# Fitting a minibinder to a DNA repair methyltransferase

An exposed strand offers backbone hydrogen bonds, but a partner that claims them must also suit the greasy and charged side chains nearby. That is the problem at this site on methylated-DNA--[protein]-cysteine S-methyltransferase from Pseudomonadota, approached here by a 90-residue minibinder. All structures and binding effects are computed, not measured, and may be mistaken.

Target sequence: MNHALEIITILGPIVIKSDGYAITSLNFGQIRSKTPQKTLPVLNEASKQLYSYFKNISFKFTVPINPSGTDFQLNVWNYLSNIPYGETKTYGAIANILNTSPRAIGAACSRNPILIVIPCHRVLGSNGNLGGFSGGSGINTKICLLKHENANQNLYLKQKS

Starting binder: MKFTLEQFYENRDEIADVIREYVRRKHPDKELTRVEAVPLPEEGPDAFMIELFGRFKGSDEEFNLGNVIIFDPDMSYEGFLEFVREQARR

The binder's third strand pairs with target Glu6 and Ile8, while other binder residues meet the target helix around Tyr51 and the loop around Pro36. Each mutant changes the incumbent, the best binder so far, and is compared with it.

## Mutant 1

Problem: Binder loop residue Glu43 forms a salt bridge with target Lys55, strand residue Asn64 touches target Thr39, and helix residue Phe83 covers target Ile8 through Ile10. How does p.Glu43Asp/p.Asn64Ser/p.Phe83Tyr fare?

Solution: It scores below the starting design, which stays. Asp43 lacks the salt bridge, Ser64 only grazes the target, and Tyr83 trades Ile8 packing for hydrogen bonds to the target backbone. Shorter reach at 43 and 64 may matter, but the changes cannot be separated.

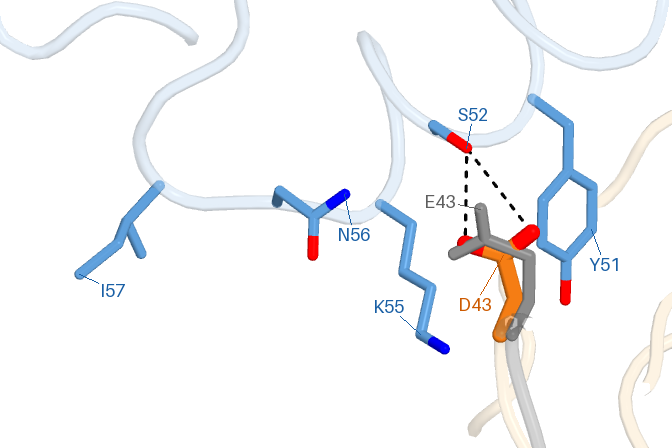
p.Glu43Asp near target Tyr51, Ser52 and Lys55, with the old side chain gray, the new orange and target residues blue. Each close-up shows one of several predicted models, with close polar atoms joined by dashes; the description keeps to bonds found in a majority of the models.

## Mutant 2

Problem: Gln87, in the binder's second helix, rests against target Ile8. What follows from shortening it with p.Gln87Asn?

Solution: The mutant scores above the incumbent and replaces it. Asn87 keeps Ile8, adds target Gly12 and Pro13, and hydrogen-bonds to the backbone of target Thr9. Binder Tyr22 and Arg90 also gain contacts nearby. The shorter amide probably fits better where the target strand becomes a loop.

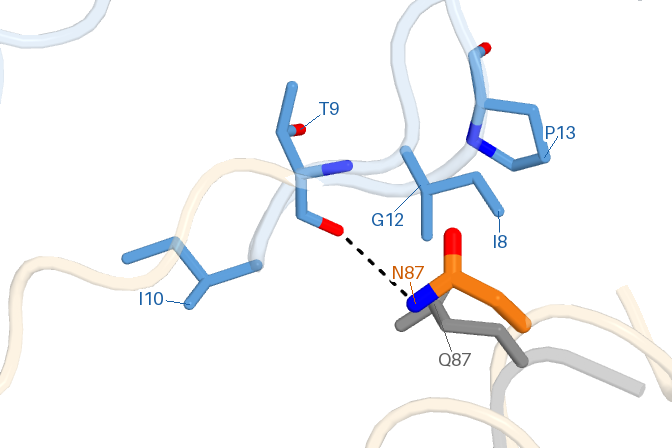
p.Gln87Asn beside target Ile8, Thr9, Gly12 and Pro13.

## Mutant 3

Problem: Binder Lys26, in the first helix, touches target Gln30. In the binder's loops, His27 hydrogen-bonds to target Glu6, and Phe71 meets target Ile10, Phe54 and Lys55. What does p.Lys26Gln/p.His27Phe/p.Phe71Trp do?

Solution: It scores below the incumbent and is dropped. Gln26 hydrogen-bonds to Gln30, but Phe27 cannot donate a bond to Glu6, and Trp71 loses Lys55. The recent gains at binder Tyr22 and Arg90 vanish. Either lost polarity or added bulk could be responsible.

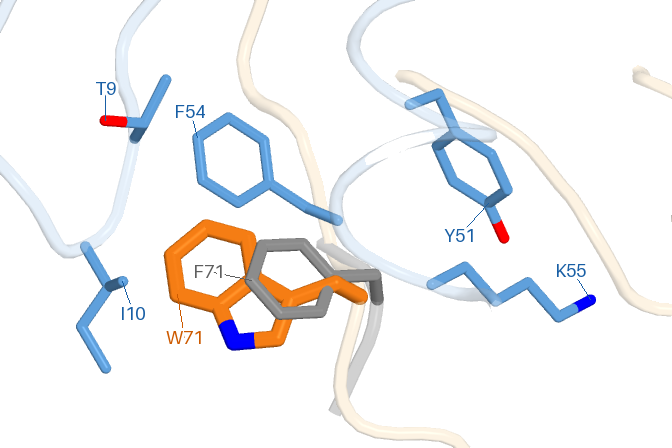
p.Phe71Trp with target Ile10, Phe54 and Lys55.

## Mutant 4

Problem: Phe48, on the binder's second strand, only brushes target Tyr51. Where does p.Phe48His land?

Solution: This mutant scores far below the incumbent and is discarded. No reliable bound arrangement is predicted, so contacts cannot explain the result. Phe48 may support the binder's own fold in a way that the more polar histidine cannot.

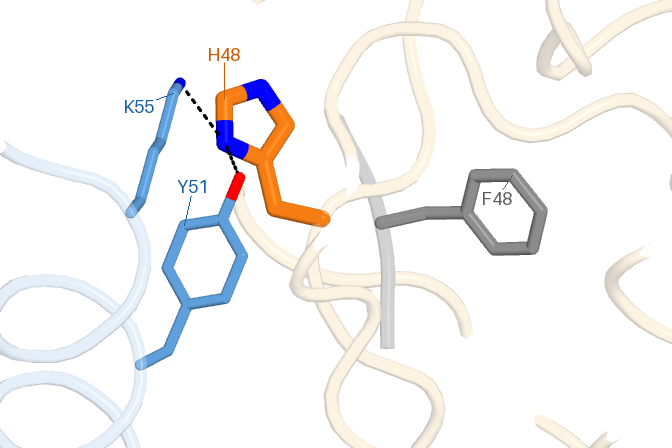
p.Phe48His with target Tyr51 and Lys55.

## Mutant 5

Problem: On the binder's strands, Leu52 hardly reaches target Ile8, while Asn67 pairs backbones with target Glu6 and Ile8 and hydrogen-bonds to target Ser47. What is the effect of p.Leu52Val/p.Asn67Gln?

Solution: Scoring above the incumbent, the pair is carried forward. Gln67 keeps those bonds, adds one to target Asn44 and lies against target Leu5. Val52 makes no lasting target contact. Glutamine's longer reach is a plausible cause, though Val52 could contribute through internal packing.

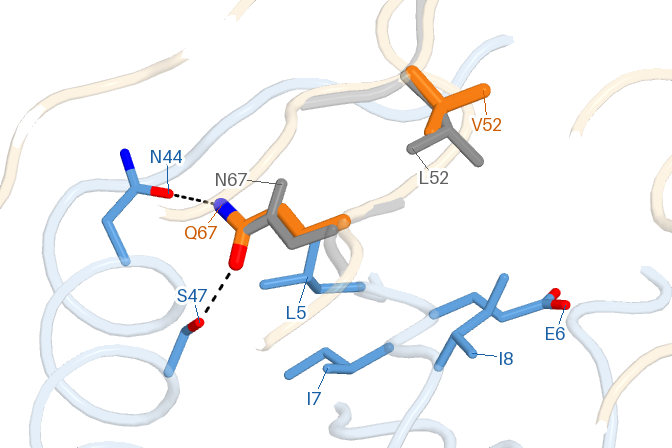
p.Leu52Val/p.Asn67Gln with target Leu5, Glu6, Ile8, Asn44 and Ser47.

## Mutant 6

Problem: Phe63, on the binder's third strand, lies against target Pro36. Does adding a hydroxyl through p.Phe63Tyr matter?

Solution: The mutant scores about level with the incumbent, so Phe63 stays. Tyr63 retains Pro36 and also touches target Gln37. The shared aromatic ring seems to do the useful work.

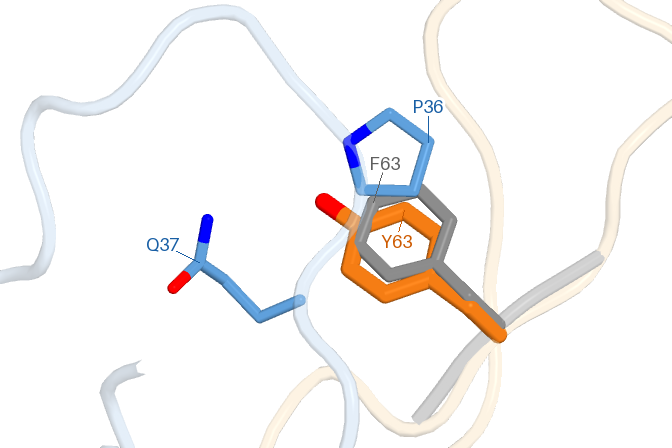
p.Phe63Tyr beside target Pro36 and Gln37.

## Mutant 7

Problem: With p.Phe63Glu, an acid replaces that same ring on target Pro36. What happens?

Solution: It scores below the incumbent and is set aside. Glu63 still touches Pro36 and hydrogen-bonds to the backbone of target Gln37, but binder Glu61 loses its Pro36 contact. A flat ring probably covers proline better than a flexible, charged chain does.

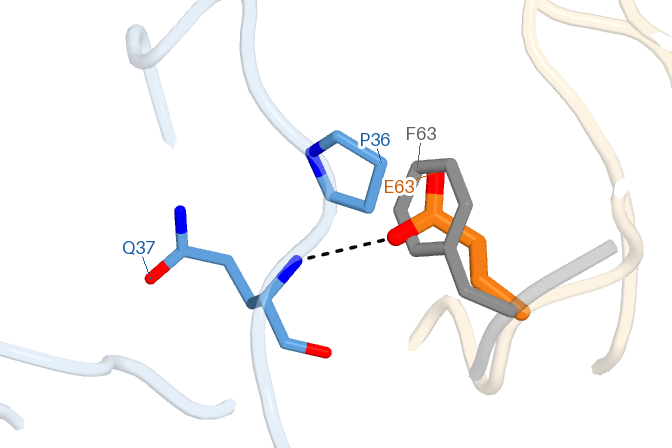
p.Phe63Glu beside target Pro36 and Gln37.

## Mutant 8

Problem: Binder Phe71 now contacts target Ile10, Tyr51, Phe54 and Lys55. How does this loop respond to p.Phe71Glu?

Solution: The two designs score about alike, and the incumbent remains. Glu71 touches target Thr9, Ile10 and Phe54 and hydrogen-bonds to the Ile10 backbone, while binder Ile69 gains target Thr9 and Leu50. These contacts may offset the lost ring, or the ring may contribute little.

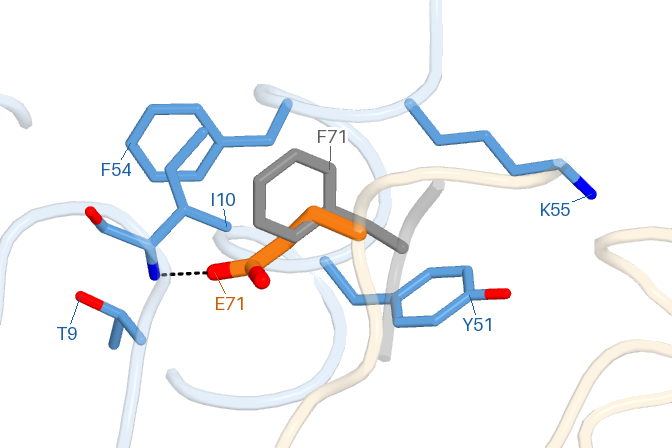
p.Phe71Glu among target Thr9, Ile10, Tyr51 and Phe54.

## Mutant 9

Problem: Asn64, on the binder's third strand, now only skims target Leu5, Gln37 and Thr39. What comes of p.Asn64Arg?

Solution: It scores above the incumbent and takes over. Arg64 packs against Leu5 and Thr39 and hydrogen-bonds to target Asn44, which binder Gln67 releases. Arginine's length likely lets it supply both a nonpolar stem for packing and a polar tip that reaches the target helix.

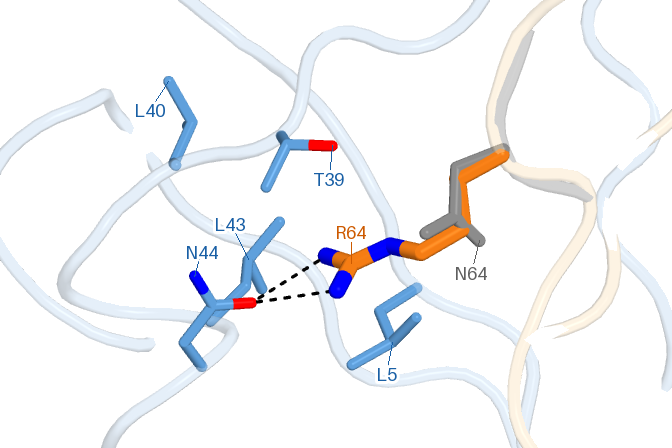
p.Asn64Arg with target Leu5, Thr39 and Asn44.

## Mutant 10

Problem: Binder loop residue Ala47 touches target Tyr51. The terminal Arg90 hydrogen-bonds to the backbone of target Leu11 and lies on target Gly12 and Pro13. How does p.Ala47Arg/p.Arg90Asn compare?

Solution: It scores roughly even with the incumbent, and neither change is kept. Arg47 hydrogen-bonds to Tyr51 and binder Glu43 regains its salt bridge with target Lys55, while Asn90 has no persistent target contact. Gains and losses may cancel, or all may be minor.

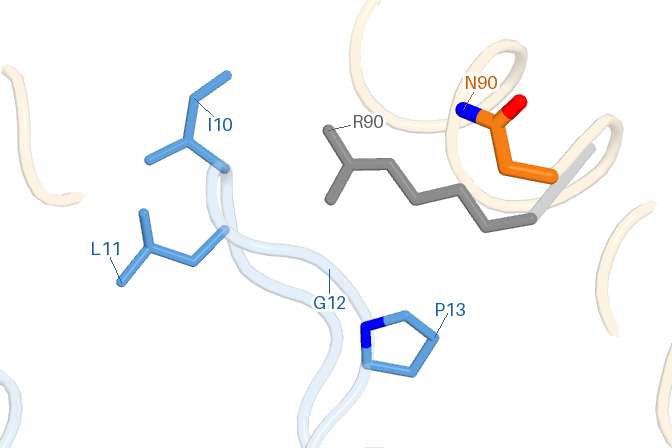
p.Arg90Asn near target Leu11, Gly12 and Pro13.

## Mutant 11

Problem: Binder Lys26 touches target Gln30, Phe71 meets target Ile10 and Phe54, and Phe83 covers target Ile8 through Ile10. What does p.Lys26His/p.Phe71Ala/p.Phe83Met yield?

Solution: The trio scores above the incumbent and succeeds it. His26 adds a hydrogen bond to Gln30, Ala71 sits against target Tyr51, Phe54 and Lys55, and Met83 retains target Thr9 and Ile10. Binder Met49 gains target Tyr51, and Ile69 gains target Leu50. Less bulk may let the binder settle against the target helix, although no single change can be credited.

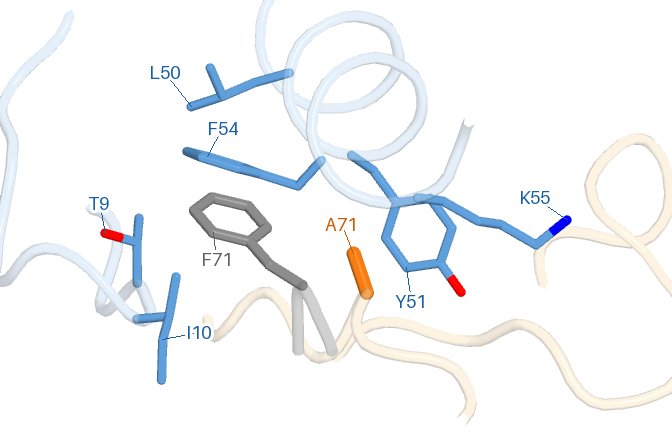
p.Phe71Ala with target Leu50, Tyr51, Phe54 and Lys55.

## Mutant 12

Problem: Leu65, on the binder's third strand, has only glancing contact with target Glu6 and Ile31. What does moving its branch with p.Leu65Ile do?

Solution: The result is a near tie, leaving Leu65 in place. Ile65 scarcely meets Glu6, and added packing by binder Met49 and Gln67 brings no evident benefit. Either isomer apparently serves.

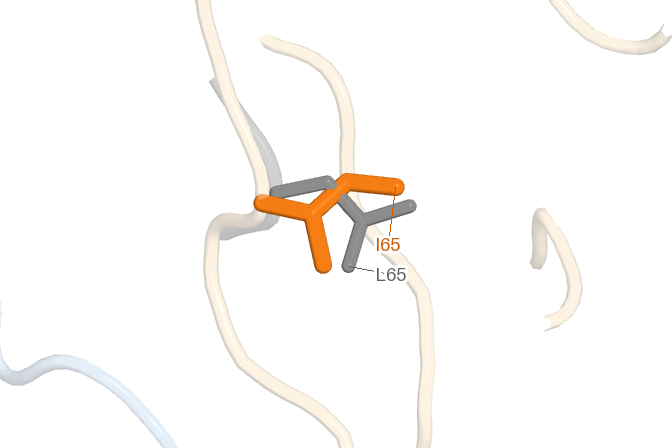
p.Leu65Ile, with no target residue close enough to be drawn.

## Mutant 13

Problem: Val68, on the same binder strand, leans on target Ile8. How does the larger side chain of p.Val68Ile perform?

Solution: It scores on a par with the incumbent, which stands. Ile68 likewise contacts Ile8, so the extra carbon seems to find nothing new to cover.

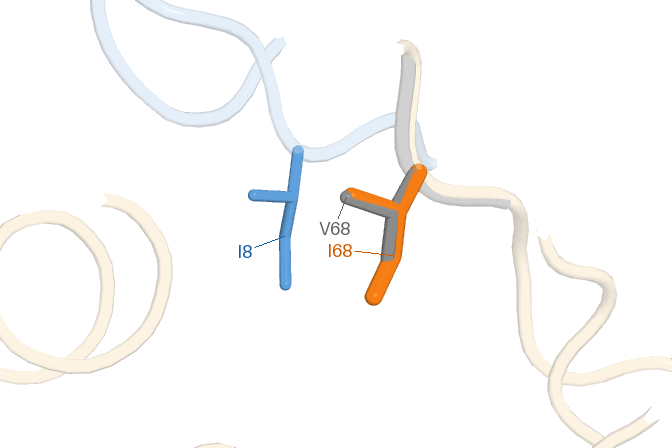
p.Val68Ile beside target Ile8.

## Mutant 14

Problem: Binder Arg90 still bonds to the backbone of target Leu11 and touches target Gly12 and Pro13. What results from p.Arg90Val?

Solution: The score is essentially unchanged, and Arg90 is retained. Val90 keeps only Pro13. The arginine's hydrogen bond therefore looks dispensable, perhaps because water competes readily at a chain end.

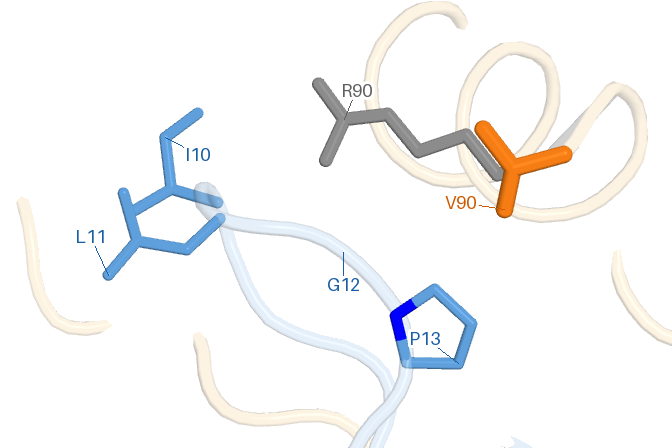
p.Arg90Val near target Leu11, Gly12 and Pro13.

## Mutant 15

Problem: Binder helix residue Tyr22 hydrogen-bonds to target Glu6 and contacts target Ile8 and Pro13. Binder strand residue Phe56 covers target Lys34 through Pro36, and Arg90 meets target Leu11 through Pro13. How does p.Tyr22Glu/p.Phe56His/p.Arg90Gln fare?

Solution: It scores far below the incumbent and is rejected. Glu22 puts a negative charge beside Glu6, His56 bonds to the Lys34 backbone but loses target Thr35, and Gln90 just grazes Pro13. Binder Asp29 also loses its salt bridge to Lys34. Repulsion at 22 is a likely contributor, though not isolated here, whereas position 90 tolerates other replacements.

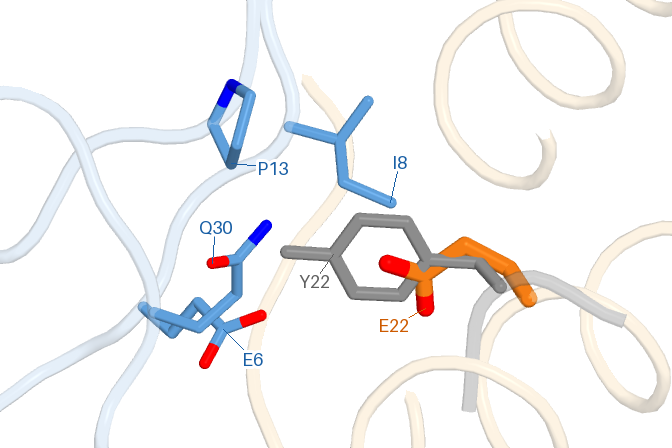
p.Tyr22Glu with target Glu6, Ile8, Pro13 and Gln30.

## What this target wants

Mutant 11 is the best design overall and scores far above the start, with a confidently predicted interface. It carries p.Lys26His/p.Leu52Val/p.Asn64Arg/p.Asn67Gln/p.Phe71Ala/p.Phe83Met/p.Gln87Asn.

Final binder: MKFTLEQFYENRDEIADVIREYVRRHHPDKELTRVEAVPLPEEGPDAFMIEVFGRFKGSDEEFRLGQVIIADPDMSYEGFLEMVRENARR

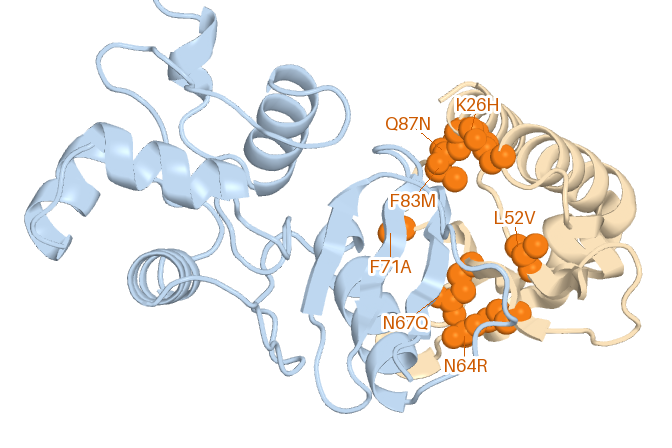
The final complex, with the target pale blue, the binder pale orange and side chains that differ from the start as orange spheres.

The predictions favor a binder strand paired with target Glu6 and Ile8 through positions 67 and 69, with aliphatic side chains at 68 and 69. Long polar residues at binder 64 and 67 reach target Asn44 and Ser47, while a short amide at 87 suits the target's Thr9 backbone. An aromatic ring is preferred at binder 63, against target Pro36.

Less certainly, since the evidence comes from combined changes, the predictions favor hydrogen-bond donors at binder 22 and 27 facing target Glu6, and a small residue at 71. They argue against an acid at binder 63, probably also at 22, and against histidine in place of binder Phe48, however little that ring touches the target.